Side-chain swaps in a minibinder against DDRGK domain-containing protein 1

The site on DDRGK domain-containing protein 1 poses a problem of mixed chemistry. Hydrophobic side chains on a few strands and a helix lie beside aspartates, lysines, a glutamate and a loop tryptophan. A binder has to cover the greasy surface while leaving the charged groups with partners or water. The one followed here is a 79-residue minibinder that meets the site with two helices.

Target sequence: MTEEQSHSFLTEFINYVKQSKVVLLEDLASQVGLWTQDTINRIQDLLVEGTLTGVMDDWGKFIYIIPEELASVANFI

Starting binder sequence: HPMIAMMLIPLNQRLIGLQKMRKKVINEFEEILAEPPSKESEEAKQRRLLEKLKEILMLSANIDQIKNMIEILLKKASQ

Co-folded model of the target and the binder:
Amino acid sequence: MTEEQSHSFLTEFINYVKQSKVVLLEDLASQVGLWTQDTINRIQDLLVEGTLTGVMDDWGKFIYIIPEELASVANFI
Amino acid sequence: HPMIAMMLIPLNQRLIGLQKMRKKVINEFEEILAEPPSKESEEAKQRRLLEKLKEILMLSANIDQIKNMIEILLKKASQ
């Protein structure tokens, strides 16, 4: 995968998640041309590096959270 | 190790219960997001969404705590 193609996929990936707010990761995987497990791994990587904030459930849904929402619930961590 | 197995059973039952509760609250959050336009102010809708998000995050913290406890026990059983 070239650097430009990788950046384009990441941009599409993040925009889809932000626009959807709640996303089924199977649908995201189909949208960007990845396997579902690779999509899960990518979301987990983005969460670790702090690029995304959210919750992934046990049935493959991801809930995107903006920093303002997280700050509003400050004692959850 | 039968002692470790006995400790894991109630933890796993609690984990499953919390995961199901979080699934329910996430569905409620989605339902609020999908509501058609109404006379309800956007600010009021955002407060309802934030309340559900608080519930999801609290359940998630509890789930993570139990997963950590299970991981520790499984690691000890493999030693």

At the outset, the binder's first helix runs past target K21 and V22 and the stretch from V55 to I63, which includes D57, D58, W59 and K61. Its second helix lies mainly against target I65, E69, S72, V73 and F76.

All structures and binding effects below come from prediction, and none from experiment. Each step applies swaps to the template, the best design so far, and is judged against it. Swaps always name binder residues. They arrive in groups, so the share belonging to any one is uncertain.

Step 1. Q19V+L50I+L57I greatly reduces predicted binding, and the binder has no reliable placement. In the template, Q19 hydrogen-bonds to target D58, L50 rests on target E69 and S72, and L57 covers target I65 and V73. Valine cannot make that hydrogen bond, and all three replacements branch at the beta carbon, which may suit these helices less well.

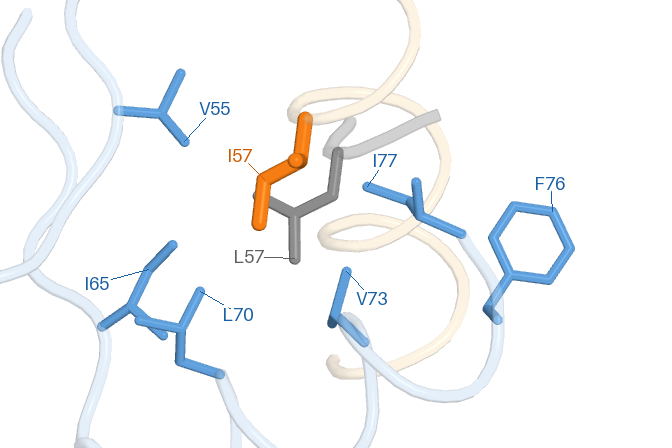
Binder L57I near target I65, L70 and V73, with the old side chain gray, the new one orange and target residues blue. Throughout, dashed lines are the polar contacts of just the one model drawn; the text goes by what most predictions agree on, which may be fewer bonds.

Step 2. L33I+L53R+M58N is predicted to be severely damaging, leaving the complex ill defined. Binder L33 originally leans on target K21, and L53 on target I65 and E69, while M58 has no stable partner. Arginine might pair with the glutamate, but it also brings charge to a hydrophobic contact, a plausible cost.

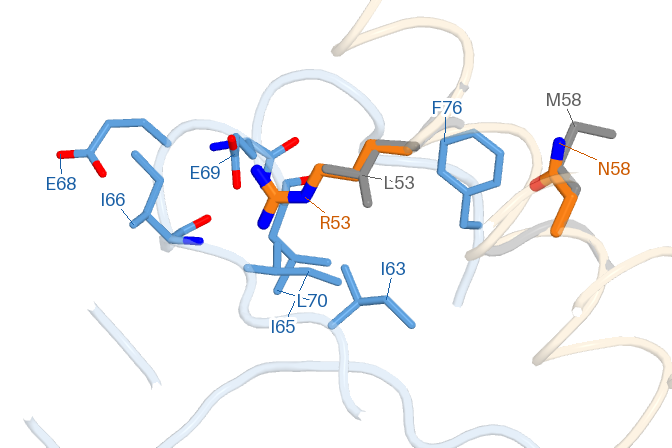
Binder L53R and M58N, laid onto the earlier pose, near target I65, E69 and L70.

Step 3. R22F+I26L+L33R scores far below the template, with no trustworthy pose. Phenylalanine cannot keep the salt bridge from binder R22 to target D58. Leucine reshapes the side chain that sits on target D57 and I63, and arginine puts a positive charge beside target K21. Any of these could contribute.

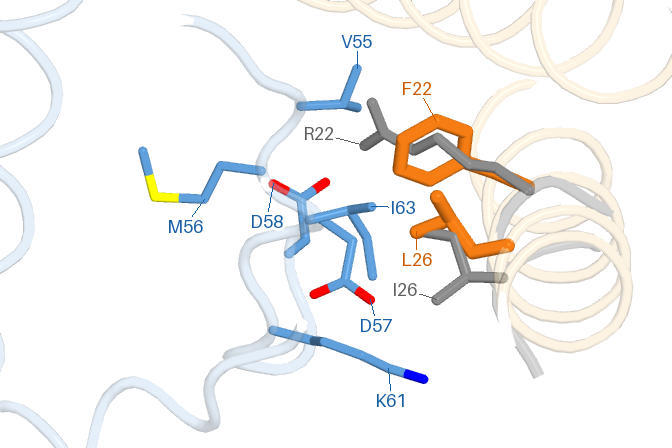
Binder R22F and I26L near target V55, D57, D58 and I63.

Step 4. R22H+L50I+L53W is expected to reduce affinity sharply, and the binding mode is unresolved. Histidine is shorter than arginine and mostly neutral, so it is a poor substitute opposite target D58. Tryptophan may be too bulky for the space that binder L53 fills against target I65.

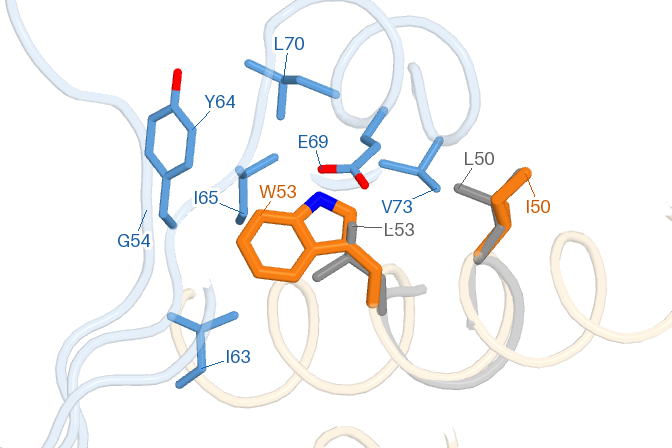
Binder L53W and L50I, laid onto the earlier pose, near target I65, E69 and V73.

Step 5. R22Y+I26T+L33M is predicted to be strongly deleterious. Binder Y22 lies against target V55, D57 and W59, but the salt bridge to D58 is gone. Binder T26 only grazes target I63, whereas isoleucine covered both it and D57. Since M33 keeps the contact with target K21, the lost charge pair and thinner packing are the likelier causes.

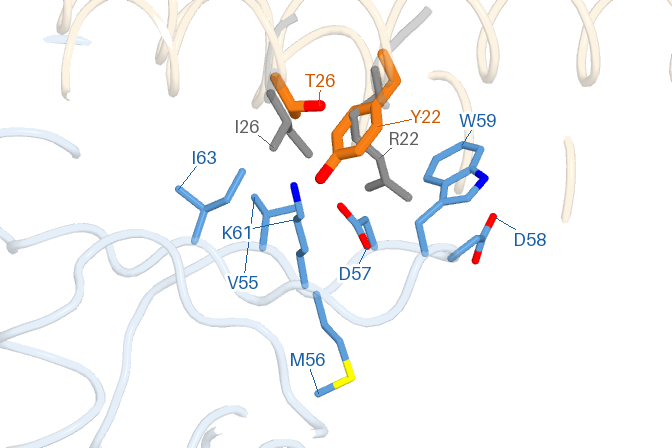
Binder R22Y and I26T near target D57, D58, W59 and I63.

Step 6. With E30M+L33G+L53I, predicted binding is much reduced and no dependable pose emerges. Methionine gives up the salt bridge from binder E30 to target K61. Glycine removes the side chain that meets target K21 and tends to loosen a helix, while isoleucine changes the shape presented to target I65.

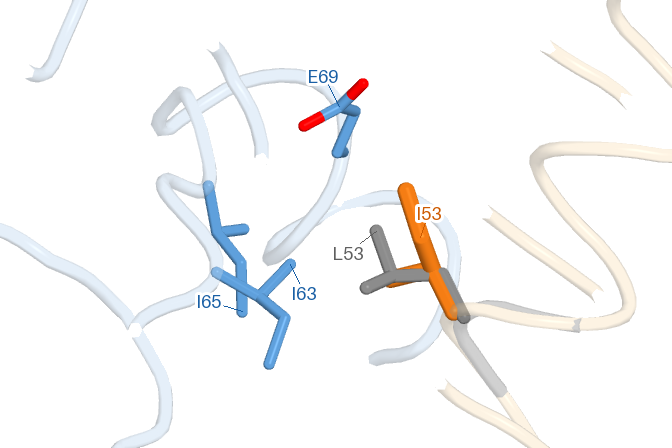
Binder L53I, laid onto the earlier pose, near target I63, I65 and E69.

Step 7. L33M+L50Y+K67G scores well below the template, and its docking is uncertain. Glycine removes the salt bridge between binder K67 and target D58. Tyrosine places a broad ring where leucine meets target E69 and S72, possibly crowding that helix.

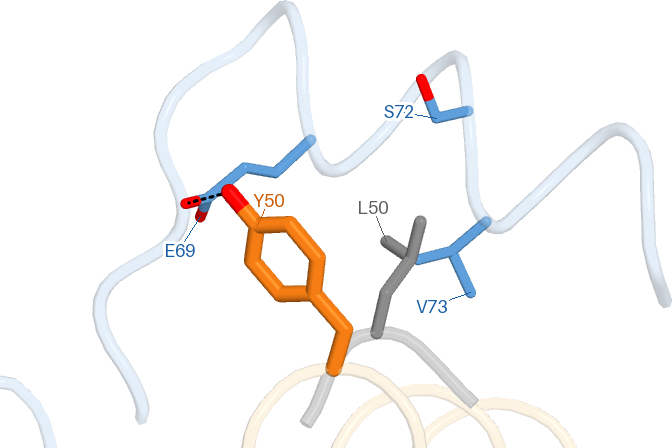
Binder L50Y near target E69, S72 and V73.

Step 8. Q19K+K23H+N62K is predicted to be beneficial and becomes the template. Binder K19 replaces the glutamine's hydrogen bond to target D58 with a salt bridge and still lies against W59. Binder H23 keeps the old lysine's contact with W59 and adds a hydrogen bond to target D57. Binder R22 loses its own bridge to D58, and position 62 has no lasting target contact before or after. The gain plausibly comes from better partners for the two aspartates.

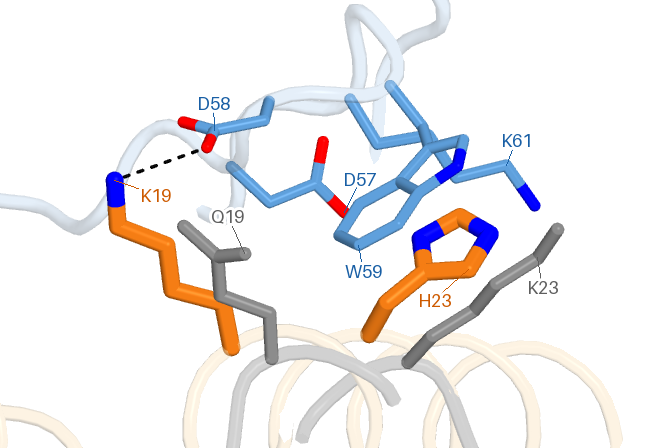
Binder Q19K and K23H near target D57, D58 and W59.

Step 9. F29L+I56F+A61V improves predicted binding and is carried forward as the new template. Binder F56 extends across target V55 and M56, where isoleucine reached only V55. The smaller L29 withdraws from target K21 and V22 and just brushes V55 and I63, while binder V61 lightly touches target I77. Binder I26 gains target V55 and M56, and R22 regains its bridge to D58. Redistributing the bulk may let the binder settle more closely onto the strand.

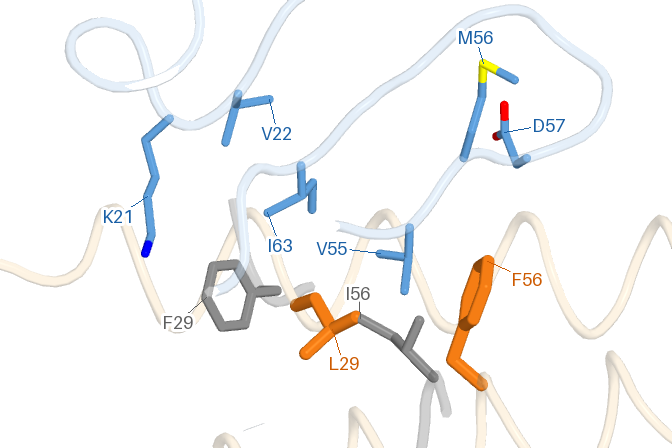
Binder F29L and I56F near target V22, V55, M56 and I63.

Step 10. K19N+I26Y+F56M is predicted to be highly damaging, with no credible pose. Asparagine lacks the charge that binder K19 offers target D58, and methionine gives up the ring at binder position 56. Binder I26 is by now nestled among target V55, M56, D57, K61 and I63, where tyrosine probably has too little room.

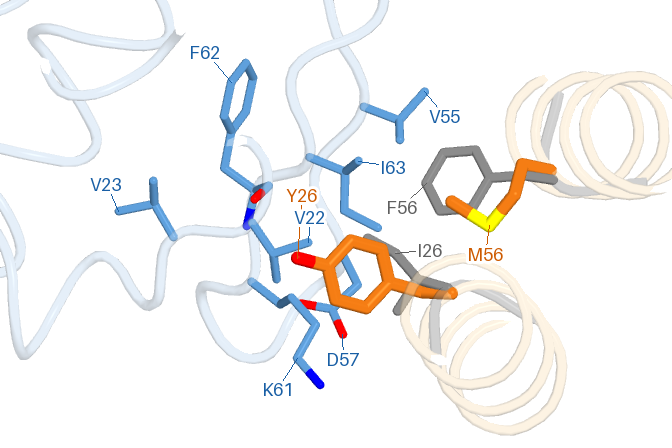
Binder I26Y and F56M, laid onto the earlier pose, near target V55, D57, K61 and I63.

Step 11. E30Q+Q46K+F56L is expected to reduce affinity substantially. Binder Q30 keeps a hydrogen bond to target K61 in place of the salt bridge. Binder K46 finds no steady partner, whereas Q46 hydrogen-bonded to target E69. Binder L56 contacts target V55 and I63 but not M56, and the contacts that I26 and R22 gained in step 9 disappear. Polar and hydrophobic losses probably add up.

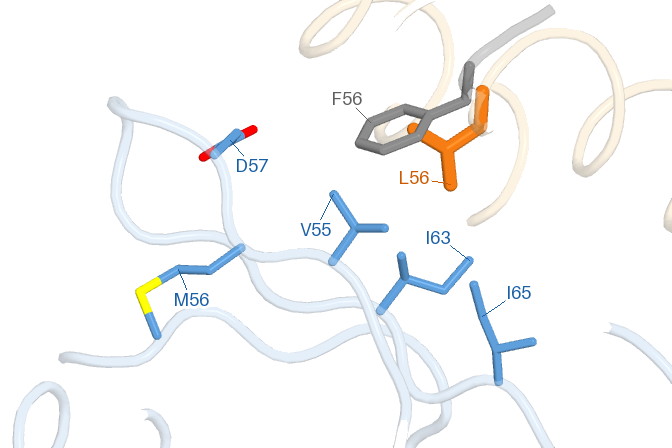
Binder F56L near target V55, M56 and I63.

Step 12. Q46R+L49E+K62N scores far below the template. Binder R46 forms a salt bridge with target E69 but also approaches the like charge of target K21. Binder E49 loses leucine's faint contact with E69, and position 62 stays off the target. Again I26 slips from target V55 and M56 and R22 releases D58, even though F56 remains. The new bridge may come at the price of repulsion and a shifted fit.

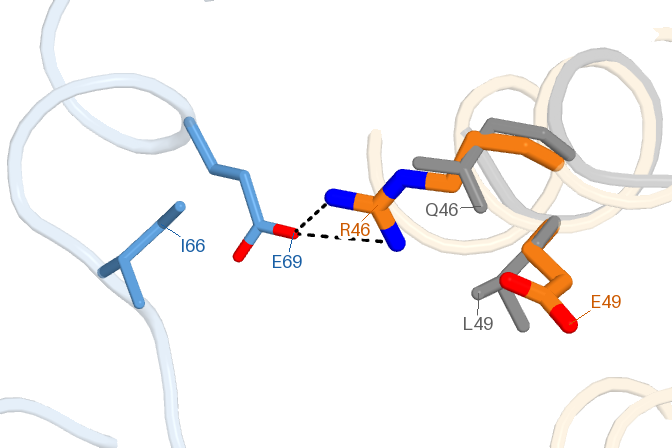
Binder Q46R and L49E near target I66 and E69, with the old binder laid onto the new pose.

Step 13. L50I+K54W+L57V reduces predicted binding. Binder I50 and W54 both reach target F76 and touch more of the target than their predecessors. However, V57 merely skims target V73, where leucine lay against L70, V73 and I77. Binder L53 also loses target L70, M58 loses I77, and Q46 loses its bond to E69. The added contacts apparently cannot make up for a looser fit along the rest of the helix.

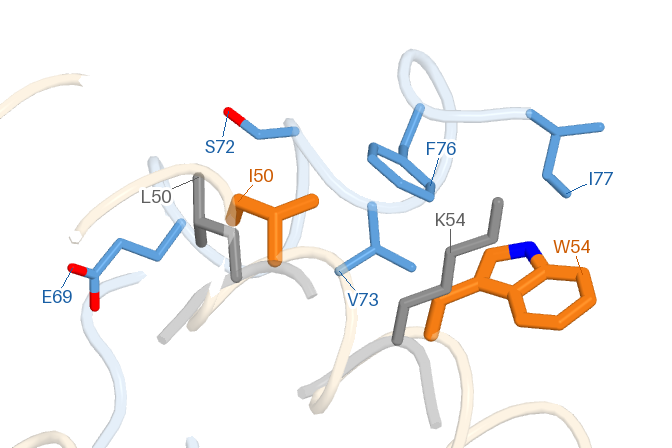
Binder L50I and K54W near target E69, V73, F76 and I77.

Step 14. K19H+I26H+L50Y is predicted to be very deleterious, and the binder's position is left in doubt. Histidine at 19 probably forfeits the salt bridge to target D58, and at 26 it sets a polar ring among target V55, M56 and I63. Tyrosine at 50, as in step 7, may crowd the target helix.

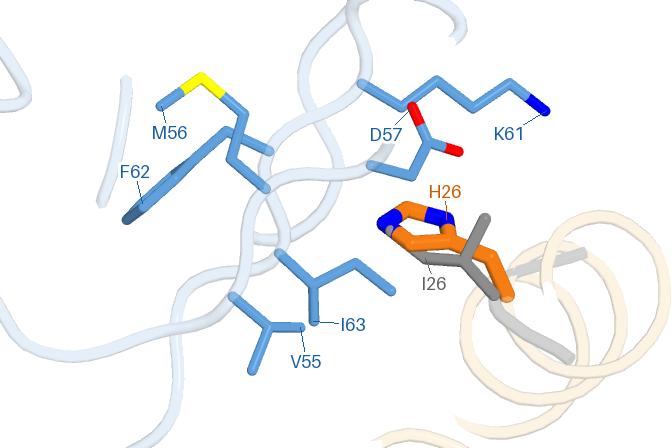
Binder I26H near target V55, M56, D57 and I63.

Step 15. Predicted binding is heavily reduced by L29Y+L50V+L53V, which yields no convincing complex. In the template, binder L50 covers target E69 and V73, and L53 covers I65, L70 and V73. The shorter valines likely leave gaps there, while tyrosine returns bulk to a position trimmed in step 9.

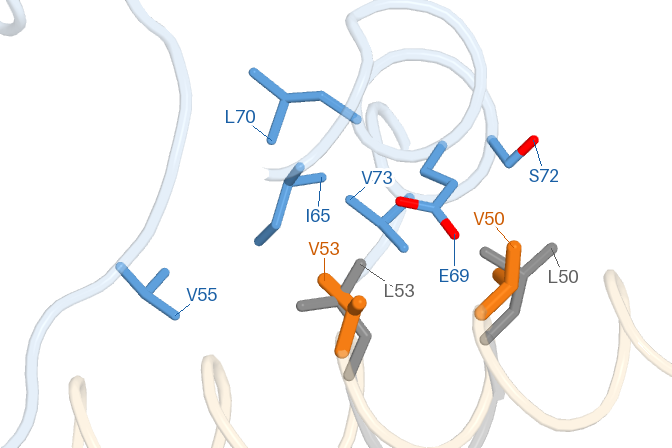
Binder L53V and L50V near target I65, E69, L70 and V73.

Step 16. K19F+L29I+V61G is expected to reduce affinity. Binder F19 still lies against target D58 and W59 but offers no charge. Binder I29 makes firmer contact with target I63, while G61 lets go of I77. Binder L53 and K54 lose target L70 and V73, respectively. The missing salt bridge and a helix loosened by glycine are both reasonable explanations.

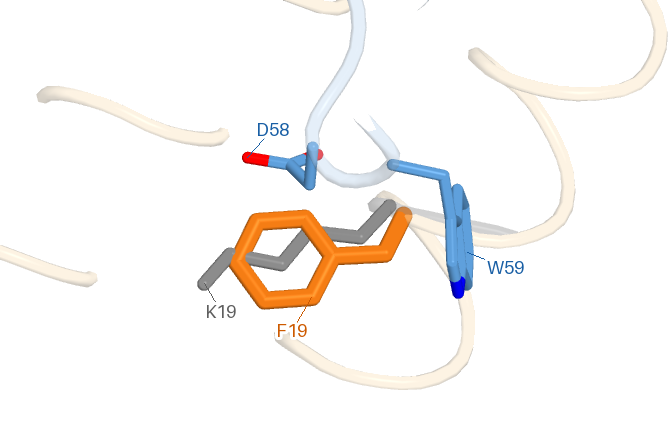
Binder K19F near target D58 and W59.

Step 17. K19Q+L29Y+F56I scores below the template. Two swaps restore starting residues: Q19 returns to a hydrogen bond with target D58, and I56 contacts target V55 without M56. Binder Y29 reaches target V22 and I63, but I26 loses V55 and M56, and Q46 loses E69. This fits a role for K19 and F56, without separating them from position 29.

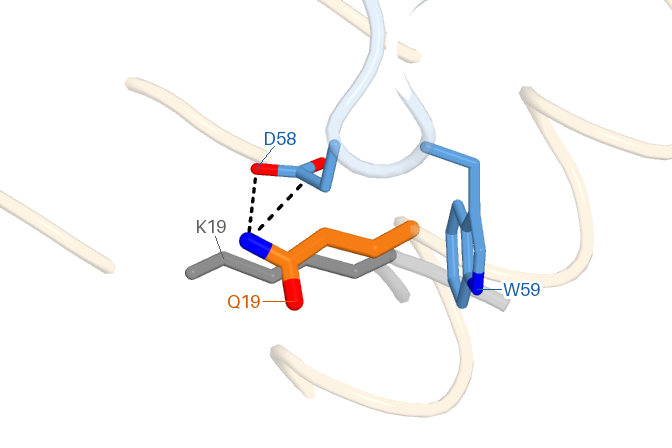
Binder K19Q near target D58 and W59.

The best design overall is the template from step 9, carrying Q19K+K23H+F29L+I56F+A61V+N62K. It is predicted to bind far better than the starting design, with a confidently modelled interface.

Final binder sequence: HPMIAMMLIPLNQRLIGLKKMRHKVINELEEILAEPPSKESEEAKQRRLLEKLKEFLMLSVKIDQIKNMIEILLKKASQ

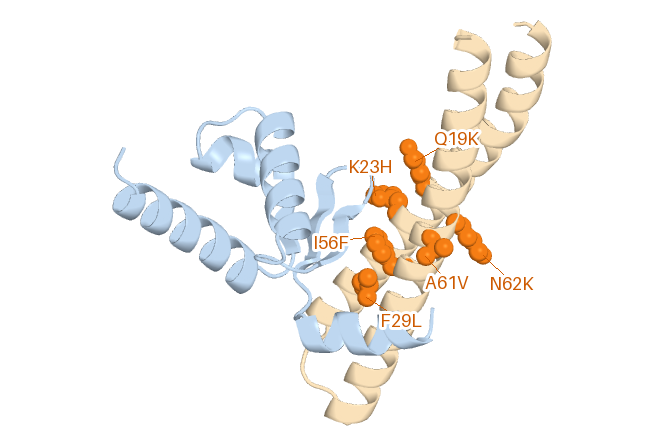
The whole final complex, with the target pale blue, the binder pale orange and side chains that differ from the start as orange spheres.

The predictions favor a hydrophobic center bordered by matched polar groups. In the center, binder I26 covers the target strands around V55 and I63, with the aromatic F56 on target V55 and M56 and a modest leucine at binder position 29. Binder L33 meets target K21 and I63. Binder leucines 50, 53 and 57 cover target I65, L70, V73 and I77, supported by K54 and M58.

At the border, the predictions favor positive side chains at binder 19 and 22 for target D58, and histidine at 23 for target D57 and W59. Binder N27 and E30 serve target K61, and neutral Q46 serves target E69.

Because no swap is tested alone, these preferences are inferences. The modelled results argue against removing those charge pairs, placing a positive charge near target K21, or putting glycine in the helices. They also discourage replacing I26, F56 or the leucines at 50, 53 and 57, even with similar hydrophobic residues.